User: The target is the archaeal protein translation factor SUI1 homolog: MSVEILDSILKGVFKEQQVIKIRVEKRKGHRDVTIITGFDTKDPELRKIVSELKSKLACGGTIKDDHVELQGDHRHKVKEFLIAKGFSESNILVE
The starting nanobody, numbered sequentially along its chain, is: EVQLQASGGGLVQAGGSLRLSCAASRSIPNIKREGWYRQAPGKQRELVASITSDGSTNYPDSVKGRFAISRDNAENTVYLQMNSLKPEDTAVYYCNTKPGFAKPFWGQGTQVTVSS

Folding the sequences together gives this model.
Amino acid sequence: MSVEILDSILKGVFKEQQVIKIRVEKRKGHRDVTIITGFDTKDPELRKIVSELKSKLACGGTIKDDHVELQGDHRHKVKEFLIAKGFSESNILVE
Amino acid sequence: EVQLQASGGGLVQAGGSLRLSCAASRSIPNIKREGWYRQAPGKQRELVASITSDGSTNYPDSVKGRFAISRDNAENTVYLQMNSLKPEDTAVYYCNTKPGFAKPFWGQGTQVTVSS
């Protein structure tokens, strides 16, 4: 194994990739909001996907400039939805 | 984790050719477009080639006629053929792949150095 190949592998393990991150933020009144980053919020297809999410999860939500918000803690259901859409589990981070 | 591996860079004399490769570690679903960008020291990153899912290509005037982007779906690999290289083409070259509604995946850069 050449040094160049090994170096590339080590850097690639933690190399920044476009990762979908799903976290929860606590808001006023003990309400949870699911925050999803990594979507292209300028892509018109995102509106359709978010509408589908809101329908499946029976929750409110909105697309902000750099993230998507869904009312409630839906972290794991969102992850499963994305896997069903063809995203690799390794590209989805639940925090 | 999907990783894009850019390779094929190196040192070449002016007038020469290089072929860059951008291979995905696994299949990326719903690819909308793929592209090559370059960044020289002290300059902003600029697009040098793009290809959409329908095969349409786009190039800036600075490389049109000299660079060609192509895709091999069987190998999950995108290529950039660079011909008639000039010292001004010296830069770090990056590839990206935009899946559907997600932000693009970027590869790590590969250095291209064109000597006079």

Reply: All structures and binding effects here are model predictions, so experiments might show something different.

User: Round 1 is G100M, in the binder's CDR3. What is the predicted effect on binding?

Reply: Decline. Methionine adds a long, nonpolar side chain where glycine has none. Neither the starting design nor this variant is placed reliably on the target, so contacts can't explain the result. The start remains the working design.

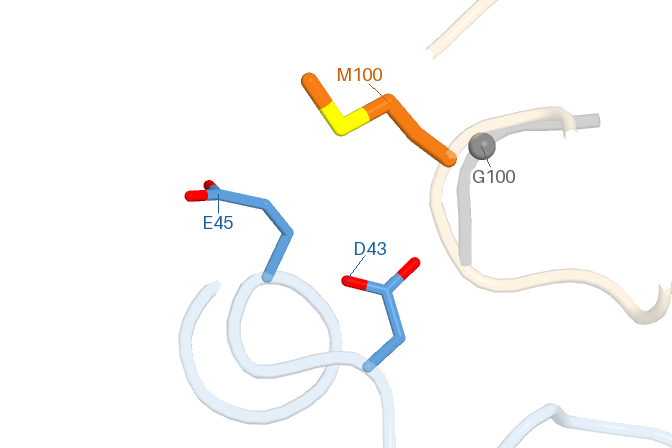
G100M near target D43 and E45, with the old side chain in gray, the new one in orange and target residues in blue. These views use one predicted model apiece and draw its polar contacts as dashes; the text counts only contacts that most of the models share.

User: Quick check on round 2, G100Q+P104L in CDR3: gain, loss or wash?

Reply: A predicted loss. The pair replaces a flexible glycine with polar glutamine and a rigid proline with leucine. The binding position stays uncertain, and neither edit can be blamed separately. Both are dropped.

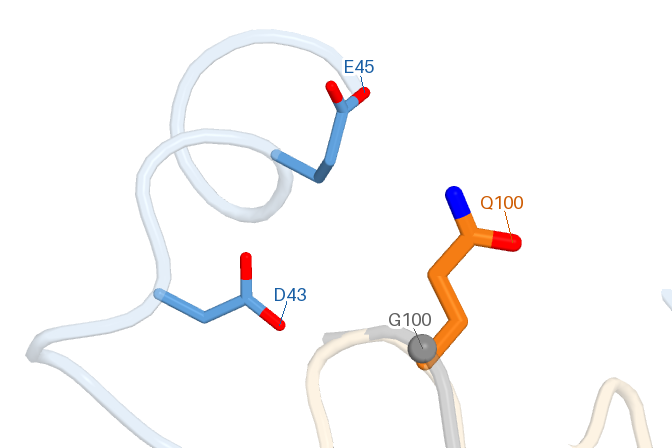
G100Q, with target D43 and E45.

User: How does round 3, F101M+A102G, stack up against the working design?

Reply: Behind it in predicted binding. This removes an aromatic ring and a methyl group from the middle of CDR3. A smaller nonpolar surface and a looser loop might both cost something, but there is no dependable pose to check that against.

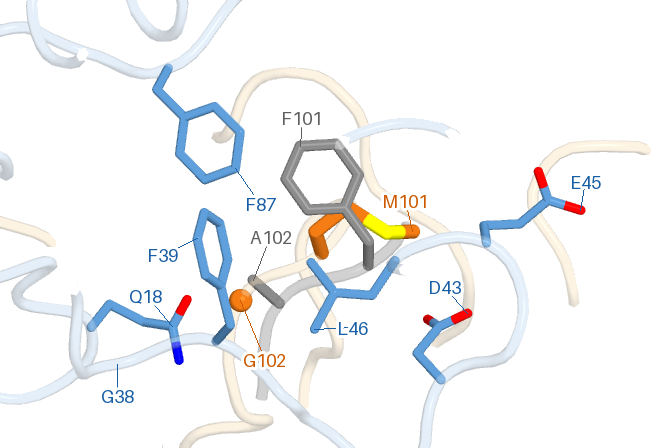
F101M+A102G, with target residues including F39, L46 and F87.

User: Does F101W, in round 4, weaken or strengthen binding?

Reply: It is predicted to weaken it. Tryptophan keeps this CDR3 position aromatic while enlarging the ring system, yet the nanobody still finds no clear place on the target. Extra bulk alone doesn't seem to help, and F101 stays.

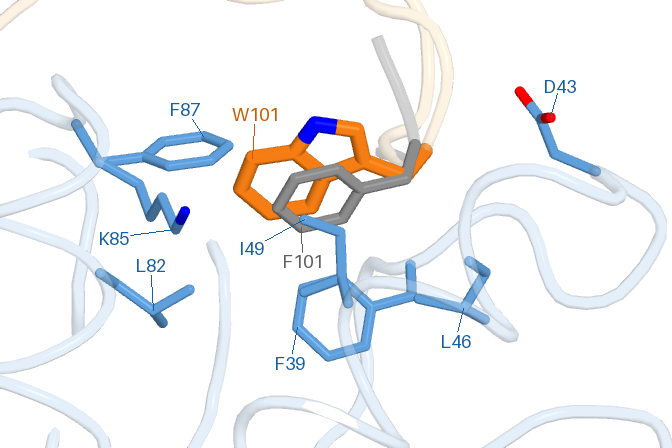
F101W, with target residues including F39, L46, I49 and F87.

User: Round 5 is A102P. A verdict on the binding consequence?

Reply: Decline, by prediction. Proline restricts the CDR3 backbone and removes an amide hydrogen. That can help a loop already in a suitable shape, but here the pose remains unresolved and the cause is unclear. The edit is set aside.

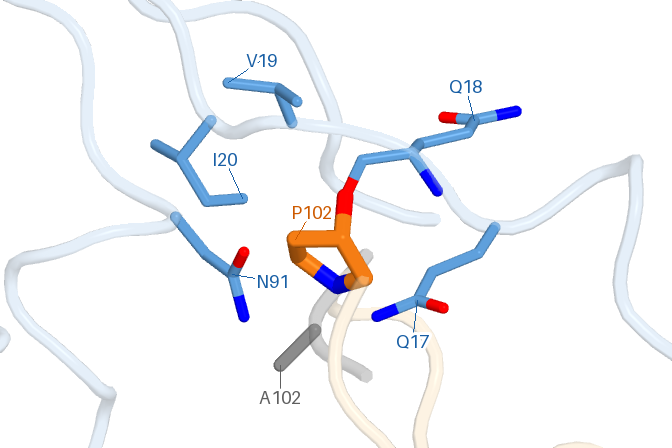
A102P near target Q17, Q18, I20 and N91, with the old binder laid onto the new pose.

User: Round 6 is G100D+F101E. Gain, loss or wash?

Reply: The model predicts a loss. CDR3 acquires neighboring negative charges and gives up its central aromatic ring. Either could be costly, but with the docking uncertain before and after, no particular contact accounts for it. The working design is still the start.

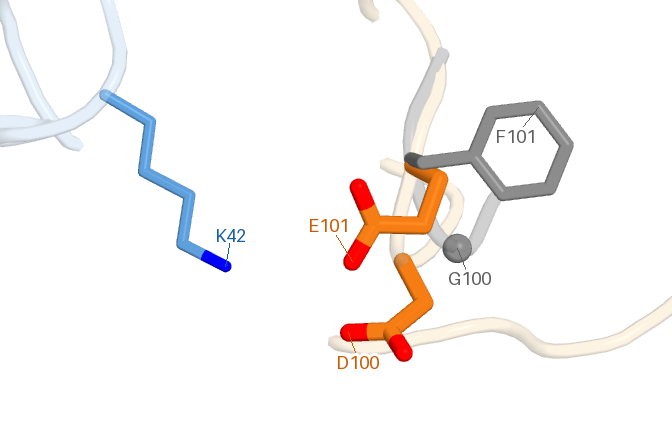
G100D+F101E near target K42, with the old binder laid onto the new pose.

User: Where does round 7, P104F, stand against the working design?

Reply: Roughly level in predicted binding. Exchanging proline for an aromatic side chain late in CDR3 appears to be tolerated, but it doesn't settle the nanobody onto a site. It isn't carried forward.

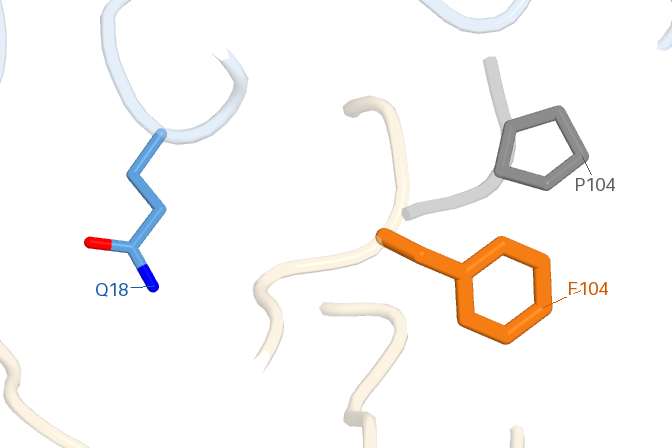
P104F, with target Q18.

User: Round 8 is P104Y+F105W. Does binding weaken or strengthen?

Reply: It strengthens greatly in the prediction, and a well-defined pose appears. Binder W105, at the end of CDR3, rests against target Q18 and N91, while binder Y104 only grazes target Q17. Tryptophan's broad face plausibly suits those flat amide side chains, though the edits arrive together and neither can take sole credit. The pair becomes the working design.

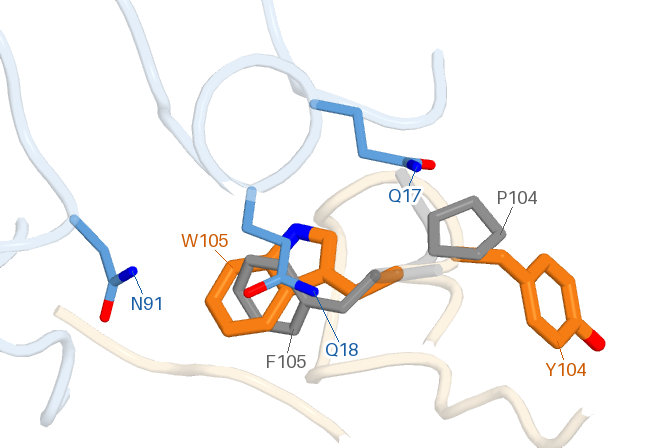
P104Y+F105W, with target Q17, Q18 and N91.

User: For round 9, sum up the effect of P99L on binding.

Reply: Decline, and the predicted drop is large. Binder P99 makes only glancing contact with target F87, yet with leucine the pose becomes unreliable. So small a contact hardly explains that. More likely, proline holds CDR3 in a shape that presents its neighbors to the target. P99 is kept.

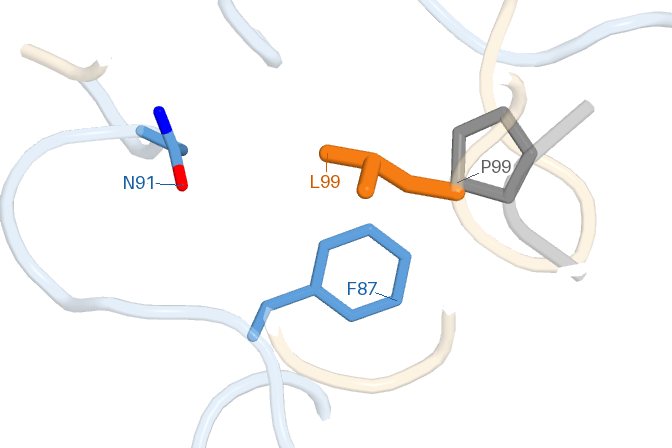
P99L, with target F87 and N91.

User: Quick check on round 10, P29G+F101N: gain, loss or wash?

Reply: A large predicted loss, with no trustworthy pose left. In the working design, binder P29 in CDR1 touches target G86. Binder F101 nestles among target F39, L46, I49, L82 and F87, and its backbone hydrogen-bonds to the backbone of target D40. Small, polar asparagine seems a poor match for that hydrophobic pocket, but glycine may also loosen CDR1, so the blame can't be divided. Neither edit stays.

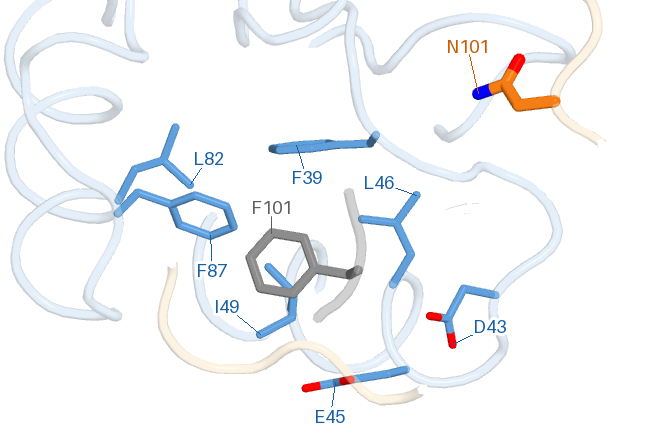
F101N among target residues including F39, L46, I49 and F87, with the variant laid onto the earlier design's pose.

User: How does W105S compare with the working design in round 11?

Reply: Far behind it in predicted binding. Serine is too small to cover target Q18 and N91 as the tryptophan does, and the model no longer places the binder with confidence. Since binder Y104 is still present, it evidently can't sustain the pose with serine next door. W105 stays.

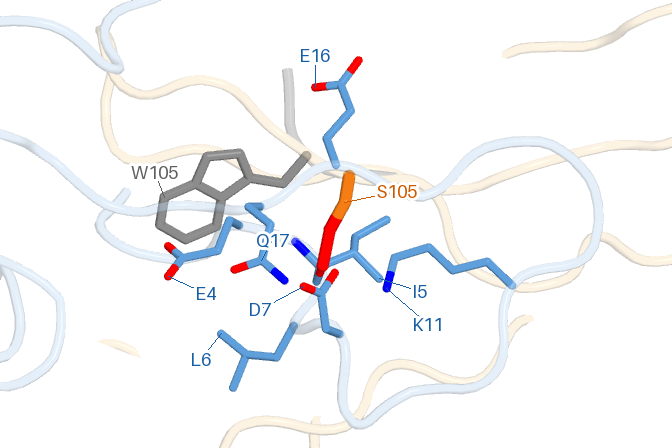
W105S, with target residues including K11, E16 and Q17.

User: Does round 12, K98H, strengthen binding or weaken it?

Reply: It weakens it sharply, according to the model. Binder K98, near the start of CDR3, lies along target D40 and forms salt bridges with D40 and D43. Histidine is shorter and mostly uncharged at neutral pH, so it probably can't serve this acidic loop. The defined pose disappears, and lysine is retained.

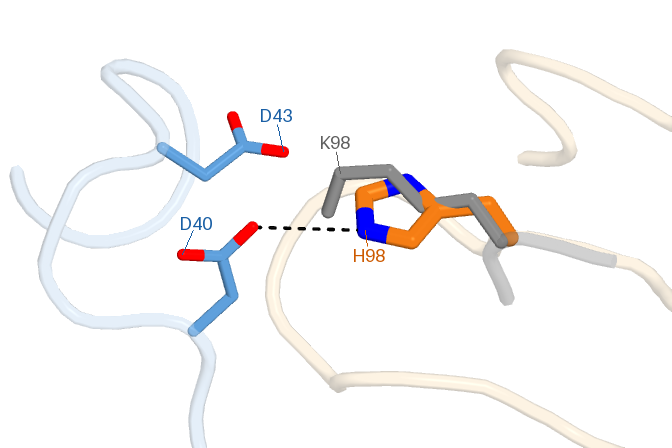
K98H, with target D40 and D43.

User: Round 13 is K103Y, also in CDR3. What is the verdict?

Reply: Decline, as modelled. Binder K103 sits against target G38 and F39 and makes a backbone hydrogen bond with G38. Tyrosine keeps that bond but leans on target D40 instead.

Elsewhere, binder V2 gains a hydrogen bond to target N91 and binder W105 reaches target F87. However, binder E1 loses its contact and salt bridge with target K15, and binder Q108 leaves target F14. That shift, or the missing positive charge, may explain the result. K103 stays.

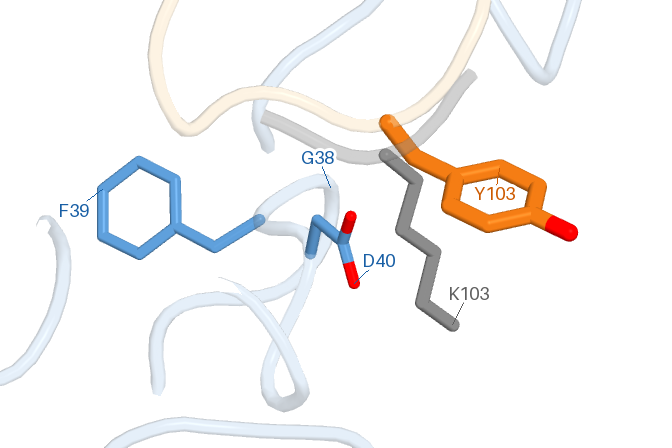
K103Y, with target G38, F39 and D40.

User: Round 14 takes K32W, in CDR1. Gain, loss or wash?

Reply: A loss in the prediction. Binder K32 forms salt bridges with target D43 and E45, whereas tryptophan finds no lasting contact. This acidic patch appears to favor a positive charge over a large ring, so the working design is unchanged.

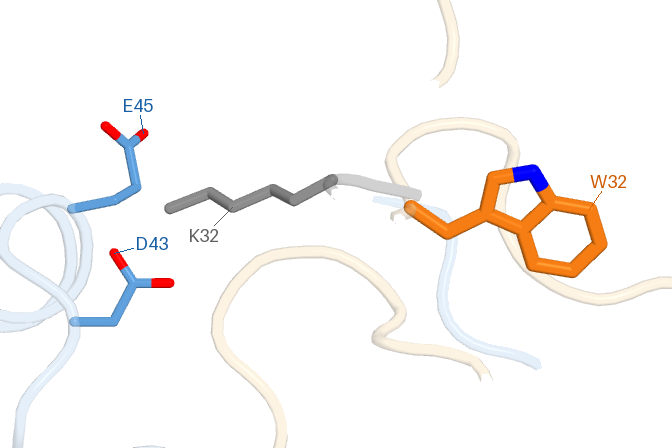
K32W, with target D43 and E45.

User: How does round 15, A102H, measure up to the working design?

Reply: Ahead of it in predicted binding. Binder A102 touches target F87, and histidine keeps that contact while reaching target I20 on a strand. Its ring probably fills space that a methyl group leaves empty.

The surroundings adjust too. Binder E1 now meets target K11 and F14 but loses its salt bridge with K15, and binder V2 hydrogen-bonds through its backbone to target Q18. Binder P29 and F101 lose touch with target G86 and L82, respectively. A102H joins the working design.

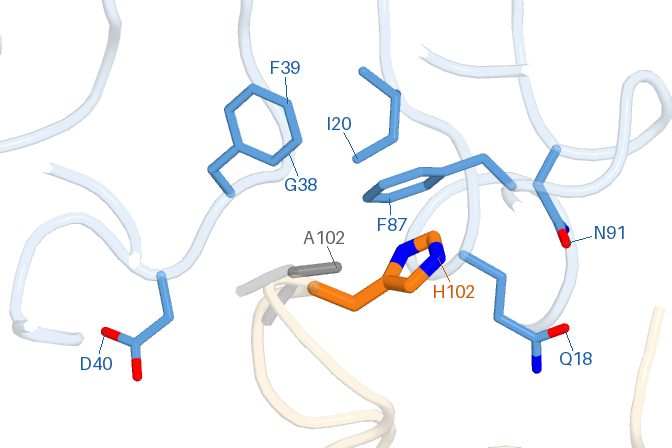
A102H, with target residues including I20, F39 and F87.

User: Does K103M weaken or strengthen binding in round 16?

Reply: It is predicted to weaken it greatly. Methionine preserves lysine's contacts with target G38 and F39, including the backbone hydrogen bond, and adds target D40. The only contact lost is between binder E1 and target K11, which doesn't explain so large a drop. Like tyrosine, methionine is uncharged, so lysine's charge may matter near acidic D40 even without a salt bridge. The edit is dropped.

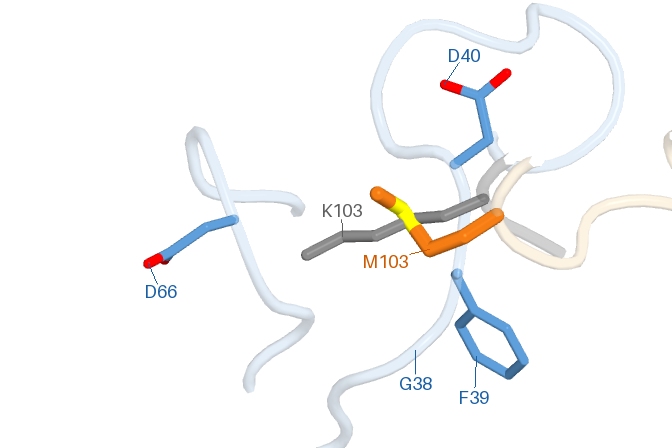
K103M, with target G38, F39, D40 and D66.

User: Round 17 applies G100M to the current working design. What happens to binding?

Reply: Improvement, by prediction. Binder G100 only brushes target D43, while methionine extends to lie against target E45, plausibly along the nonpolar part of its side chain. Binder F101 gains a backbone hydrogen bond to target D43. Binder K103 picks up target D40 but gives up its backbone bond with G38, and binder E1 leaves target K11.

The same edit is unfavorable in round 1, which suggests it pays off only once the rest of the loop is seated. It now joins the working design.

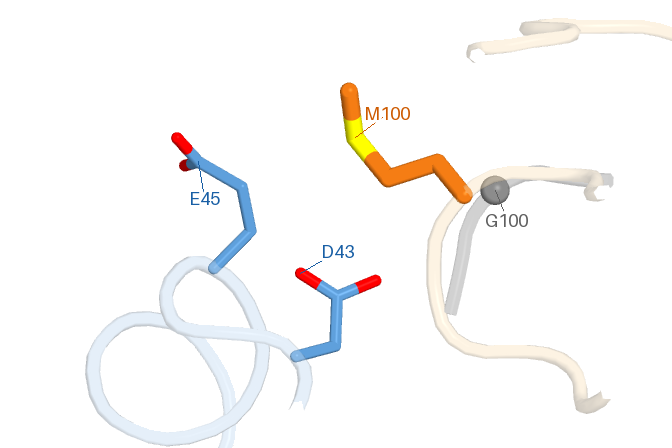
G100M, with target D43 and E45.

User: Quick check on round 18, K98A: gain, loss or wash?

Reply: A large predicted loss. Alanine has neither the reach nor the charge for binder K98's salt bridges with target D40 and D43, and the pose becomes uncertain again. Together with the histidine result, this points to a long, positive side chain as an anchor here. K98 remains.

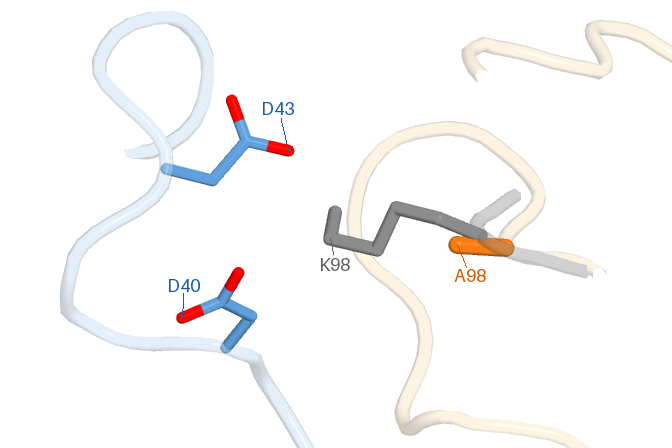
K98A near target D40 and D43, with the variant laid onto the earlier design's pose.

User: How does round 19, F101I+K103N, stack up against the working design?

Reply: Behind it in predicted binding. Isoleucine keeps binder F101's contacts with target F39, E45, L46, I49 and F87, along with the backbone hydrogen bonds to D40 and D43. Asparagine at binder position 103 trades lysine's contacts with target F39 and D40 for a hydrogen bond to the backbone of G38. A less complete fit in the pocket or the lost charge could be responsible, and the pair doesn't separate them. Neither is kept.

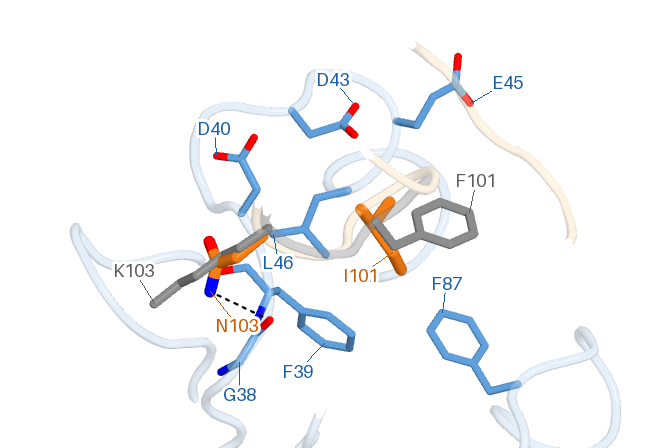
F101I+K103N, with target residues including G38, F39, D40, L46 and F87.

User: Which design comes out best overall?

Reply: The working design from round 17, carrying G100M+A102H+P104Y+F105W. It has a confidently modelled interface and is predicted to bind far better than the start.

Its sequence is: EVQLQASGGGLVQAGGSLRLSCAASRSIPNIKREGWYRQAPGKQRELVASITSDGSTNYPDSVKGRFAISRDNAENTVYLQMNSLKPEDTAVYYCNTKPMFHKYWWGQGTQVTVSS

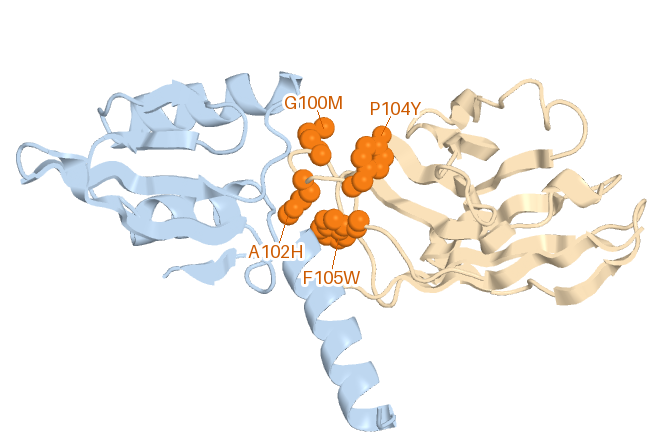
The whole final complex, with the target in pale blue, the binder in pale orange and the side chains that differ from the start as orange spheres.

User: What does this target want from a binder?

Reply: The predictions favor a hydrophobic anchor flanked by positive charge. Binder F101 occupies the pocket formed by target F39, L46, I49 and F87, with its backbone bonded to D40 and D43. No design replacing it does better, though most carry another edit too. Binder K98 pairs with target D40 and D43, binder K32 pairs with D43, and binder K103 lies against F39 and D40.

Around that core, the model prefers substantial side chains: binder W105, introduced with Y104, against target Q18; binder H102 against target I20 and F87; and, once the loop is seated, binder M100 against target E45. Framework residues extend the interface, with binder E1, V2, Q3, W106 and Q108 meeting the target's helical stretch from L10 to Q18.

The predictions argue against neutralizing the lysines at binder positions 32, 98 and 103, replacing tryptophan 105 with something small, or giving up proline 99, which probably shapes the loop despite making little contact itself.